# Antibody Fv against the phosphocarrier protein HPr: substitutions at the interface

The target is HPr from Bacillales, a small phosphocarrier protein of the bacterial sugar-uptake phosphotransferase system. The binder is an antibody Fv, a heavy variable domain (H:) paired with a light one (L:). Residues are numbered sequentially along each chain as shown.

Target HPr: MIEKKVVVGLPHGLHARPAANFVKLATTFKSEIKLVKNEKEANGKSIMGVMASAIAKGDEISLVANGVDEAEAIAALEKVLLEEE

Starting design: VH: DVQLQESGPSLVKPSQTLSLTCSVTGDSISKDYFSWIRKFPGNRLEYMGYVNYDGITHYNPSLKSRISITRDTSKNQYYLDLNSVTTEDTATYYCANVDLDYWGQGTLVTVSA VL: DIVLTQSPATLSVTPGNSVSLSCRASQSVLILLHWYQQKSHESPRLLIKAADERESGIPSRFSGSGSGTDFTLSINSVETEDFGMYFCQQALYIPVTFGGGTKLEIK

Computed backbone of the complex, before any changes:
């Protein structure tokens, strides 16, 4: 299990299209994926959970991956949250 | 464990507002958010929407002009208001957590003159 | 909206026999397809999440498979407690949507 704190760089946060993109990418990994904000956990493979977390630009959140490909998952998903190319 | 219980009137007249309450109890209620779902006669299920702890909502576009979901965090209660109902809104209404892992027992609401 | 088509609409089975229930999505939902059971006078109960992940407390006779557009719920050696409705739900696209259900009944 890897936990990494990320300051979200997405200009409009993790909503609608960015949320769908995050969930699609998270689903390609076998690891369990979680987003944690203010002690509230969201399933990173759940579109409703991710949207309901209301993660905004500048939020510090924890990205958690647990599974056989957890390192790859963290690396890829962190880039999405940072708005990296 | 978390328990969910829907309550409200079982009969509503057309053009009125359908108002339901979801009462939430249990050890994990502070870590979750809640949704409303309905099941029509004939077994068609429809996701209606959610509200998070900040009051941010998401509604099914098919309902967004008529639906309001609110909450009272001090009572651990979540509310559904559906305006201007017709007989087509007759359904069993459920609350559930946002991921739909666990559901209340449901309450049948009939819309009839 | 994503349409989920479940077949057959009704499945009659003698307890002890095995069955498969089908769910087809109108476009790929990857593996984000969940299965629910709803018995008479009960609320829906999550059985399988993410196509093949059995929920805690669900008997091992239940299993799920599939990806993309075609998904299957299998029940090996059906027991009398298994009769009821079964729904699939896609969890990739907003709004999340459900299939029309398959009724599992005693033959």
């Amino acid at each position: 299990m890897i936990e990494k704190k990320v300051v979200v760089g997405l200009p409009h946060g993790l909503h609608a299209r960015p949320a769908a993109n995050f969930v699609k990418l998270a689903t390609t990994f076998k690891s369990e994926i979680k987003l944690v904000k203010n002690e509230k956990e969201a399933n990173g493979k759940s579109i409703m959970g991710v949207m309901a977390s209301a993660i905004a630009k500048g939020d510090e959140i924890s990205l958690v991956a647990n599974g056989v490909d957890e390192a790859e998952a963290i690396a890829a998903l962190e880039k999405v949250l940072l708005e990296e190319e | 464990d978390v328990q969910l219980q829907e309550s409200g009137p079982s009969l509503v007249k057309p053009s009125q507002t359908l108002s339901l309450t979801c009462s939430v109890t249990g050890d994990s209620i502070s870590k979750d958010y809640f949704s409303w779902i309905r099941k029509f006669p004939g077994n068609r299920l429809e996701y209606m929407g959610y509200v998070n702890y900040d009051g941010i909502t998401h509604y099914n576009p098919s309902l967004k002009s008529r639906i309001s979901i609110t909450r009272d965090t001090s009572k651990n209660q979540y509310y559904l208001d559906l305006n201007s109902v017709t007989t087509e809104d007759t359904a069993t209404y459920y609350c559930a957590n946002v991921d739909l892992d666990y559901w209340g027992q449901g309450t049948l609401v009939t819309v009839s003159a | 909206d994503i349409v989920l088509t479940q077949s057959p609409a009704t499945l009659s089975v003698t307890p002890g026999n095995s069955v498969s229930l089908s769910c087809r999505a109108s476009q790929s939902v990857l593996i984000l397809l969940h299965w629910y059971q709803q018995k008479s006078h009960e609320s829906p109960r999550l059985l399988i999440k993410a196509a093949d992940e059995r929920e805690s407390g669900i008997p091992s006779r239940f299993s799920g498979s599939g990806s993309g557009t075609d998904f299957t719920l299998s029940i090996n050696s059906v027991e009398t407690e298994d009769f009821g409705m079964y729904f699939c739900q896609q969890a990739l696209y907003i709004p999340v949507t459900f299939g029309g259900g398959t009724k599992l009944e005693i033959k």

Nothing here was measured: the structures are predicted, and the effect of each sequence change is inferred from how a structure prediction model rates the interface.

In the starting model, the Fv covers a mostly helical patch of the target. The heavy chain sits over K40 and the stretch from S46 to A52. H:Y33 and H:Y53 lie against K40, with H:Y33 also reaching A52, and the backbone of H:S30 hydrogen-bonds to K40. The side chains of H:Y50 and H:N52 hydrogen-bond to the target's backbone around M51 and A52. H:V98 and the framework residue H:Y47 rest on M48, and H:D99 hydrogen-bonds to S46. The light chain covers K24 and T27 with L:L30, L:I31, L:L32, L:L92 and L:Y93, while L:I94 and L:V96 meet the greasy I47 and M48.

## Trial 1: H:V98I

H:V98 sits in CDR-H3, with its small greasy side chain against target M48. Isoleucine is slightly larger and equally nonpolar. The substitution is predicted to be harmless, with no clear gain, so the starting design remains the running best. H:I98 touches G49 and A52 as well as M48, but H:Y50 and H:N52 lose their hydrogen bonds to the backbone of A52. Those losses may offset the added greasy contact.

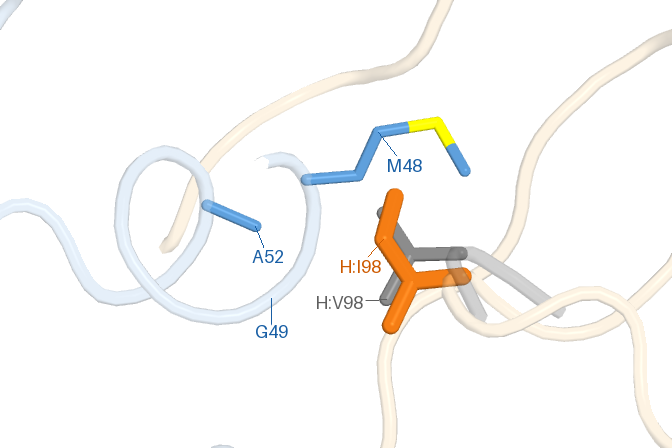
The H:V98I substitution near target M48, G49 and A52, with the old side chain in gray, the new one in orange and the target's residues in blue. Each close-up shows one of several predicted models, with close polar atoms joined by dashes; the text goes by what most predictions agree on, which may be fewer bonds.

## Trial 2: H:S30K + H:V98Y

H:S30, in CDR-H1, offers its backbone to K40 through a hydrogen bond, and H:V98 again covers M48. Together, the two changes are predicted to be harmful, and the running best stands. H:Y98 gains a hydrogen bond to the backbone of N43 and touches M48 and G49, but the bond from position 30 to K40 is gone, leaving H:K30 only loosely near that residue. Placing one lysine near another is probably unfavorable, though the pair cannot be separated here.

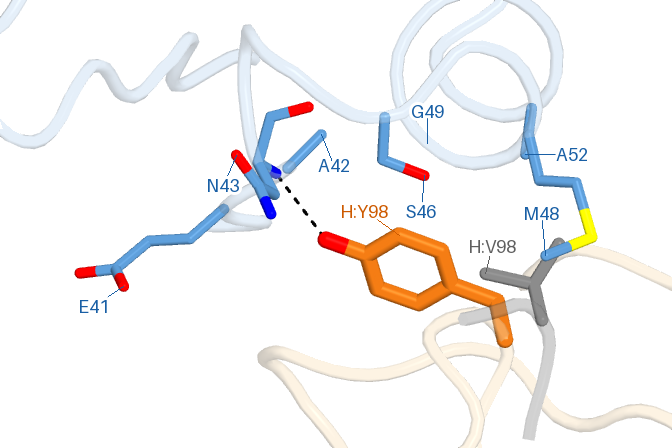
The H:V98Y substitution beside target N43, M48 and G49.

## Trial 3: H:H58Y

H:H58 lies at the far end of CDR-H2 and makes only slight contact with target M51. Changing it to tyrosine is predicted to bind more tightly, and H:Y58 is carried forward in the new running best. The new side chain still makes light contact, now with both M48 and M51. A larger aromatic ring plausibly suits these two methionines, but so small a change in contacts does not fully explain the gain.

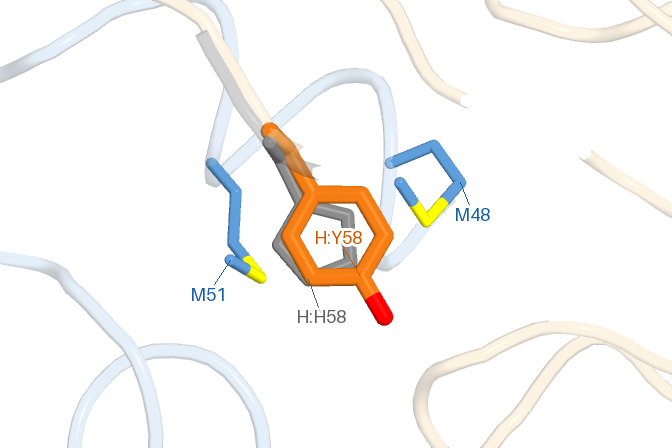
The H:H58Y substitution near target M48 and M51.

## Trial 4: H:S30A + H:Y53V

Both positions face K40: H:S30 through its backbone hydrogen bond, and H:Y53, in CDR-H2, through its aromatic side chain. The combination is predicted to bind more weakly than the running best, which is kept. H:V53 still touches K40, but H:A30 no longer makes the hydrogen bond. Valine also offers less surface than tyrosine to the long lysine side chain, a likely part of the cost, though the trial does not divide the blame.

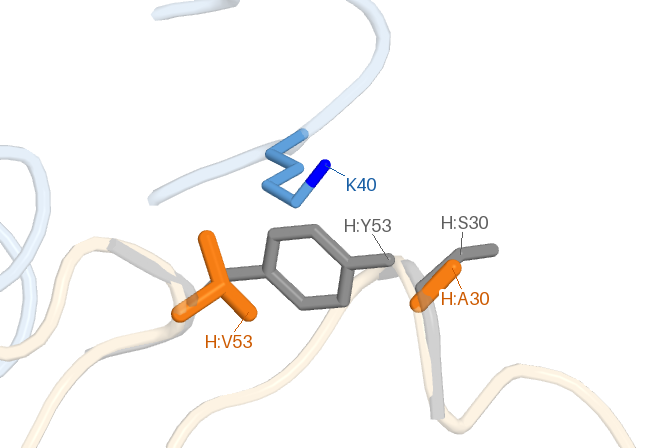
The H:S30A and H:Y53V substitutions around target K40.

## Trial 5: H:Y33G

H:Y33, in CDR-H1, lies against K40 and A52. Glycine removes its side chain entirely. Even so, the change is predicted to be harmless, and the running best is unchanged. H:G33 has no lasting contact with the target, and the neighboring H:S30 loses its backbone hydrogen bond to K40. The contacts alone would suggest a penalty, so the tyrosine's large surface seems to contribute little here.

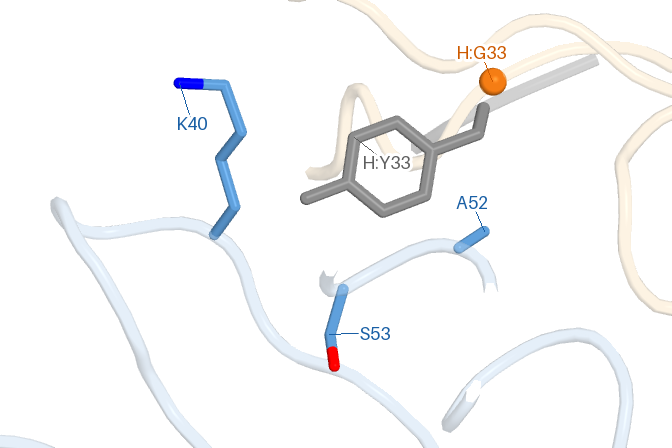
The H:Y33G substitution, with target K40, A52 and S53.

## Trial 6: L:L92F

L:L92, in CDR-L3, covers part of target K24. Phenylalanine keeps the position greasy but adds an aromatic ring. The prediction barely moves, making this another harmless substitution that is not carried forward. L:F92 reaches V23 as well as K24, while its neighbor L:Y93 gives up its own contact with K24. One contact may simply be replacing the other.

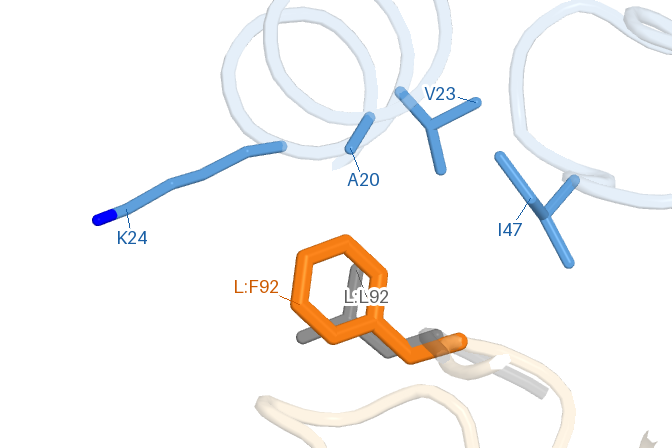
The L:L92F substitution near target V23 and K24.

## Trial 7: L:I31R + L:L32V

These CDR-L1 neighbors both rest on target T27. One change brings in a positive charge, and the other trims a greasy side chain. As a pair they are predicted to be harmless, and the running best stays as it is. L:V32 keeps its contact with T27, whereas L:R31 has no stable partner on the target. This edge of the interface appears tolerant, perhaps because the shorter L:V32 still supplies a nonpolar surface.

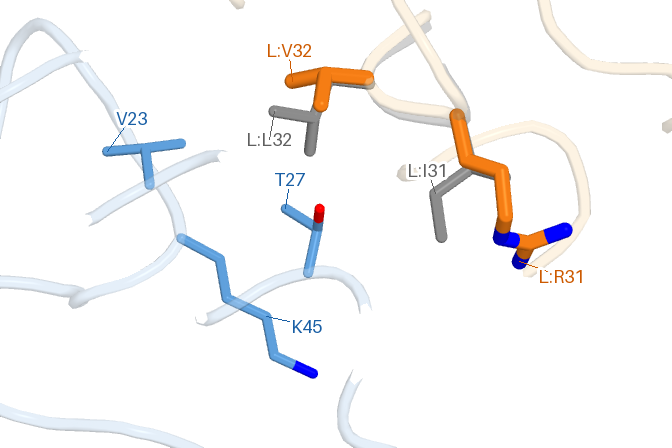
The L:I31R and L:L32V substitutions near target T27.

## Trial 8: H:S30G + L:L92F

Here a glycine replaces H:S30, whose backbone bonds to K40, and phenylalanine again replaces L:L92, which covers K24. The two are predicted to be harmless together, without improving on the running best. H:G30 keeps the hydrogen bond to K40, as might be expected for a bond made by the backbone rather than the side chain. L:F92 again touches V23 and K24. Elsewhere, H:Y50 loses its bond to the backbone of M51, and L:Y93 loses its contact with K24.

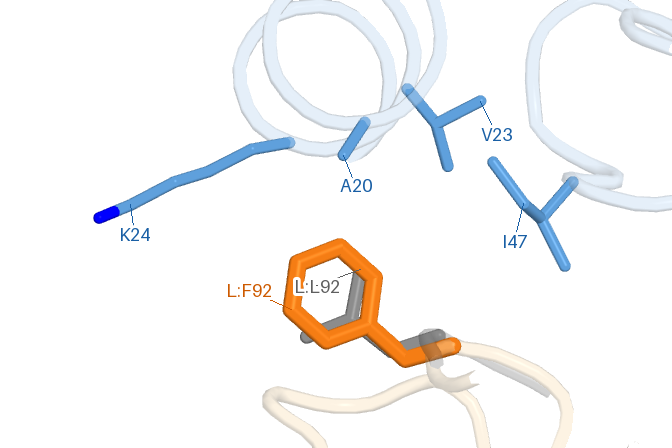
The L:L92F substitution near target V23 and K24.

## Trial 9: H:Y33Q + L:I94Y

H:Y33 touches K40 and A52, and L:I94, in CDR-L3, nestles against I47, M48 and M51. Both are replaced, one by a polar side chain and the other by a bulky aromatic one. The pair is predicted to be strongly harmful, and the running best is retained. H:Q33 keeps only A52, while L:Y94 keeps M48 and M51 but loses I47. H:Y58 gains contact with M51, which does not compensate. Tyrosine may be too large for the space isoleucine filled, but the two changes remain entangled.

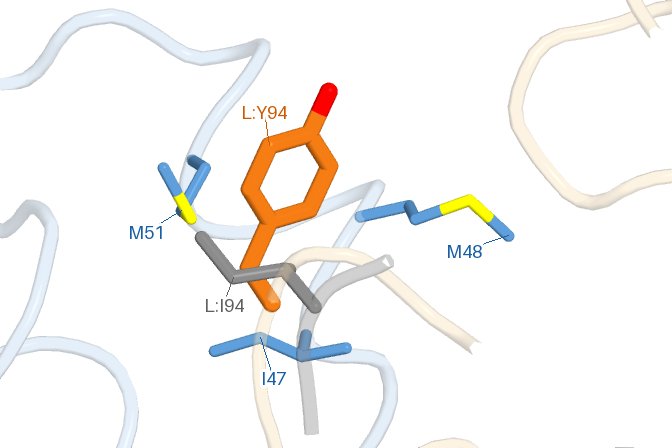
The L:I94Y substitution against target I47, M48 and M51.

## Trial 10: H:D99Y + L:L92M

H:D99, in CDR-H3, hydrogen-bonds to S46, and L:L92 covers K24. The double change is predicted to be harmless, so the running best does not move. H:Y99 now bonds to the backbone of N43 and touches N43, S46 and G49, while L:M92 reaches V23 and K24. Tyrosine can both hydrogen-bond and offer a broad surface, which may make up for the lost aspartate.

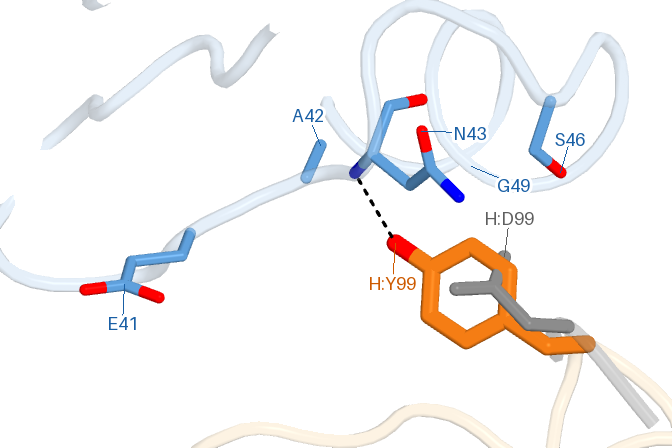
The H:D99Y substitution near target N43, S46 and G49.

## Trial 11: H:K31W

H:K31, in CDR-H1, brushes past target E39, K40 and E41. Tryptophan replaces its flexible positive charge with a large, mostly greasy ring system. The substitution is predicted to bind more weakly, and the running best is kept. H:W31 settles on E41 and A42. Lysine's charge suits the nearby glutamates better than tryptophan does, a plausible reason for the loss.

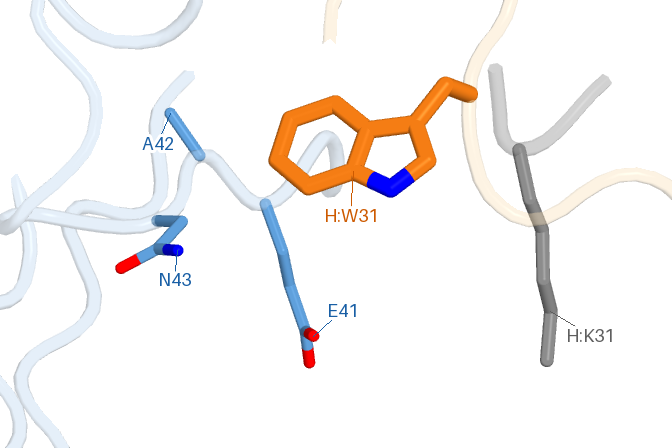
The H:K31W substitution near target E41, A42 and N43, with the old binder laid onto the new pose.

## Trial 12: H:Y33S + L:I94A

H:Y33 lies on K40 and A52, and L:I94 on I47, M48 and M51. Both become much smaller. This pair is predicted to be helpful, and both substitutions join H:Y58 in the new running best. H:S33 grazes A52, and L:A94 still touches M48 and M51. Around them, the side chain of H:Y53 gains a hydrogen bond to the backbone of S53, H:D54 forms a salt bridge with K40, and H:Y58 meets M51 more firmly. That pairing of opposite charges may contribute, but the trial does not show which substitution matters more.

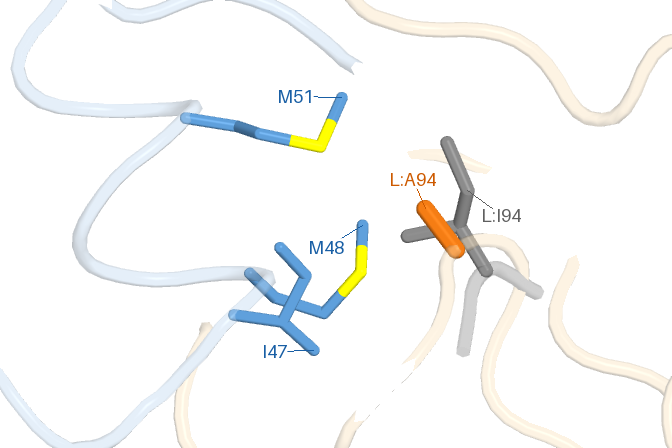
The L:I94A substitution against target I47, M48 and M51.

## Trial 13: H:V98I

The CDR-H3 valine on M48 is changed to isoleucine again, now in the updated background. The substitution is predicted to be harmless here too, and valine stays in the running best. H:I98 touches G49 and A52 in addition to M48. Both residues are nonpolar and similar in size, so the patch seems to accept either.

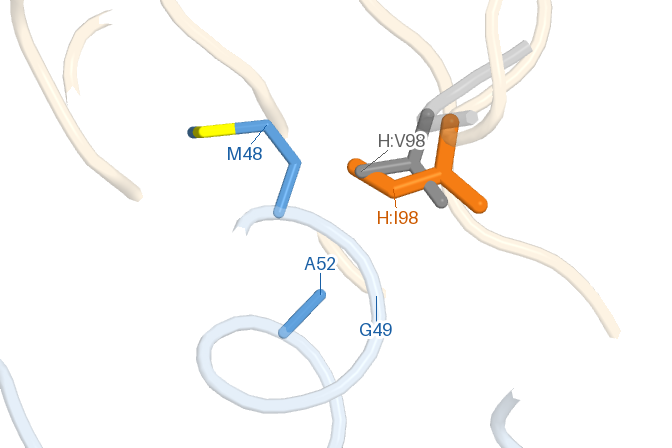
The H:V98I substitution in the updated design, near target M48, G49 and A52.

## Trial 14: L:E55M

L:E55 belongs to CDR-L2 and has no lasting contact with the target. Methionine swaps its negative charge for a greasy side chain. The effect is predicted to be negligible, and the running best is unchanged. L:M55 does not reach the target either, which fits the result.

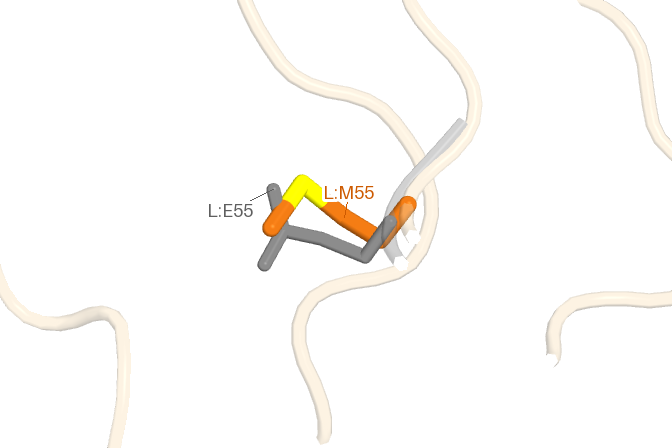
The L:E55M substitution, with no target residue close enough to be drawn.

## Trial 15: H:Y53L + L:L92R

H:Y53 rests on K40 and hydrogen-bonds to the backbone of S53, while L:L92 covers V23 and K24. Together, their replacements are predicted to be severely harmful, and neither is kept. H:L53 still touches K40 but cannot make the side-chain hydrogen bond. L:R92 brings its positive charge close to K24, where repulsion is likely. L:Y93 also loses its contact with A20 and its bond to K24, and H:S30 loses its bond to K40. How much each change costs is unresolved.

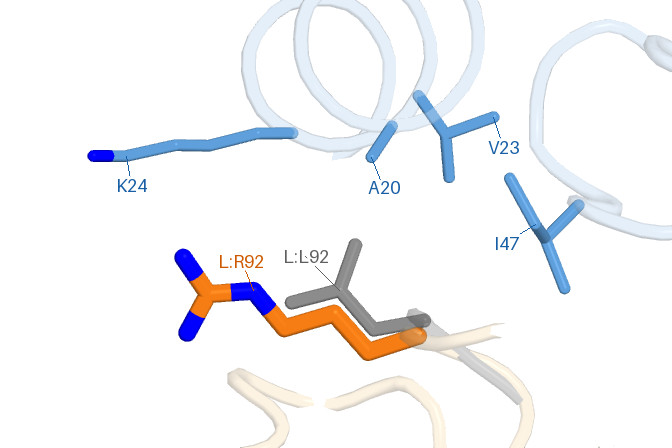
The L:L92R substitution near target V23 and K24.

## Trial 16: H:Y50N + H:D99E

H:Y50, in CDR-H2, covers M48, M51 and A52 and hydrogen-bonds to the backbone of M51 and A52. H:D99 hydrogen-bonds to S46. The double change is predicted to bind more weakly, leaving the running best in place. H:E99 keeps the bond to S46, but H:N50 only skims M48 and A52. H:I56 gains contact with A54, while H:Y53 loses its bond to S53. Asparagine's smaller side chain probably cannot replace tyrosine's broad contact, though H:D99E may also play a part.

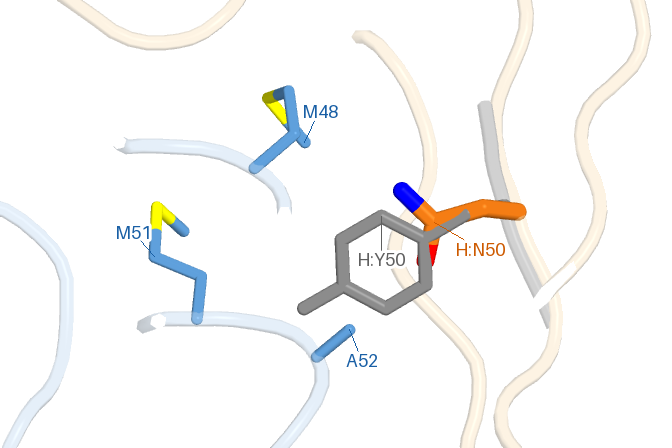
The H:Y50N substitution near target M48, M51 and A52.

## The overall best design

The overall best is the design from trial 12, the starting Fv with H:Y33S, H:H58Y and L:I94A. It is predicted to bind far more tightly than the starting design, with a confidently modelled interface.

Final design: VH: DVQLQESGPSLVKPSQTLSLTCSVTGDSISKDSFSWIRKFPGNRLEYMGYVNYDGITYYNPSLKSRISITRDTSKNQYYLDLNSVTTEDTATYYCANVDLDYWGQGTLVTVSA VL: DIVLTQSPATLSVTPGNSVSLSCRASQSVLILLHWYQQKSHESPRLLIKAADERESGIPSRFSGSGSGTDFTLSINSVETEDFGMYFCQQALYAPVTFGGGTKLEIK

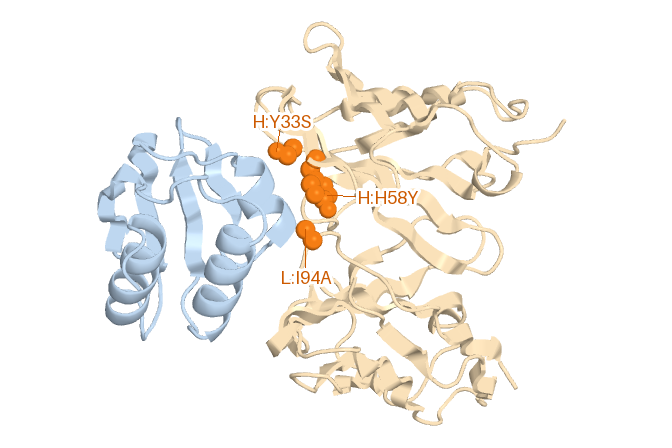
The whole final complex, with the target in pale blue, the binder in pale orange and the side chains that differ from the start as orange spheres.

## What this target wants from a binder

The predictions favor a greasy and aromatic surface over M48, M51 and A52. H:Y50 appears to be an anchor, combining broad contact with hydrogen bonds to the target's backbone, although its only replacement came alongside H:D99E. Tyrosine at H:58 is the clearest single gain. At H:98, valine and isoleucine serve equally well; tyrosine was tried only in a harmful pair. At L:94, the predictions favor a small nonpolar side chain over tyrosine, with the caveat that H:33 changed each time.

K40 and K24 call for different care. Near K40, tyrosine at H:53 looks worth keeping, since both valine and leucine appeared in harmful pairs, and the acidic H:D54 can form a salt bridge. H:33 does not need a large side chain: glycine is harmless, and serine belongs to the best design. At H:30, glycine is tolerated, while alanine and lysine appeared only in harmful pairs. Near K24, L:92 accepts leucine, phenylalanine or methionine, but arginine is best avoided because of its matching charge. Tryptophan at H:31 is also disfavored.

L:31, L:32 and L:55 look more forgiving in the few changes tried, and H:99 accepts tyrosine as well as aspartate. These lessons are computed expectations, and whether any of these designs truly binds remains unknown.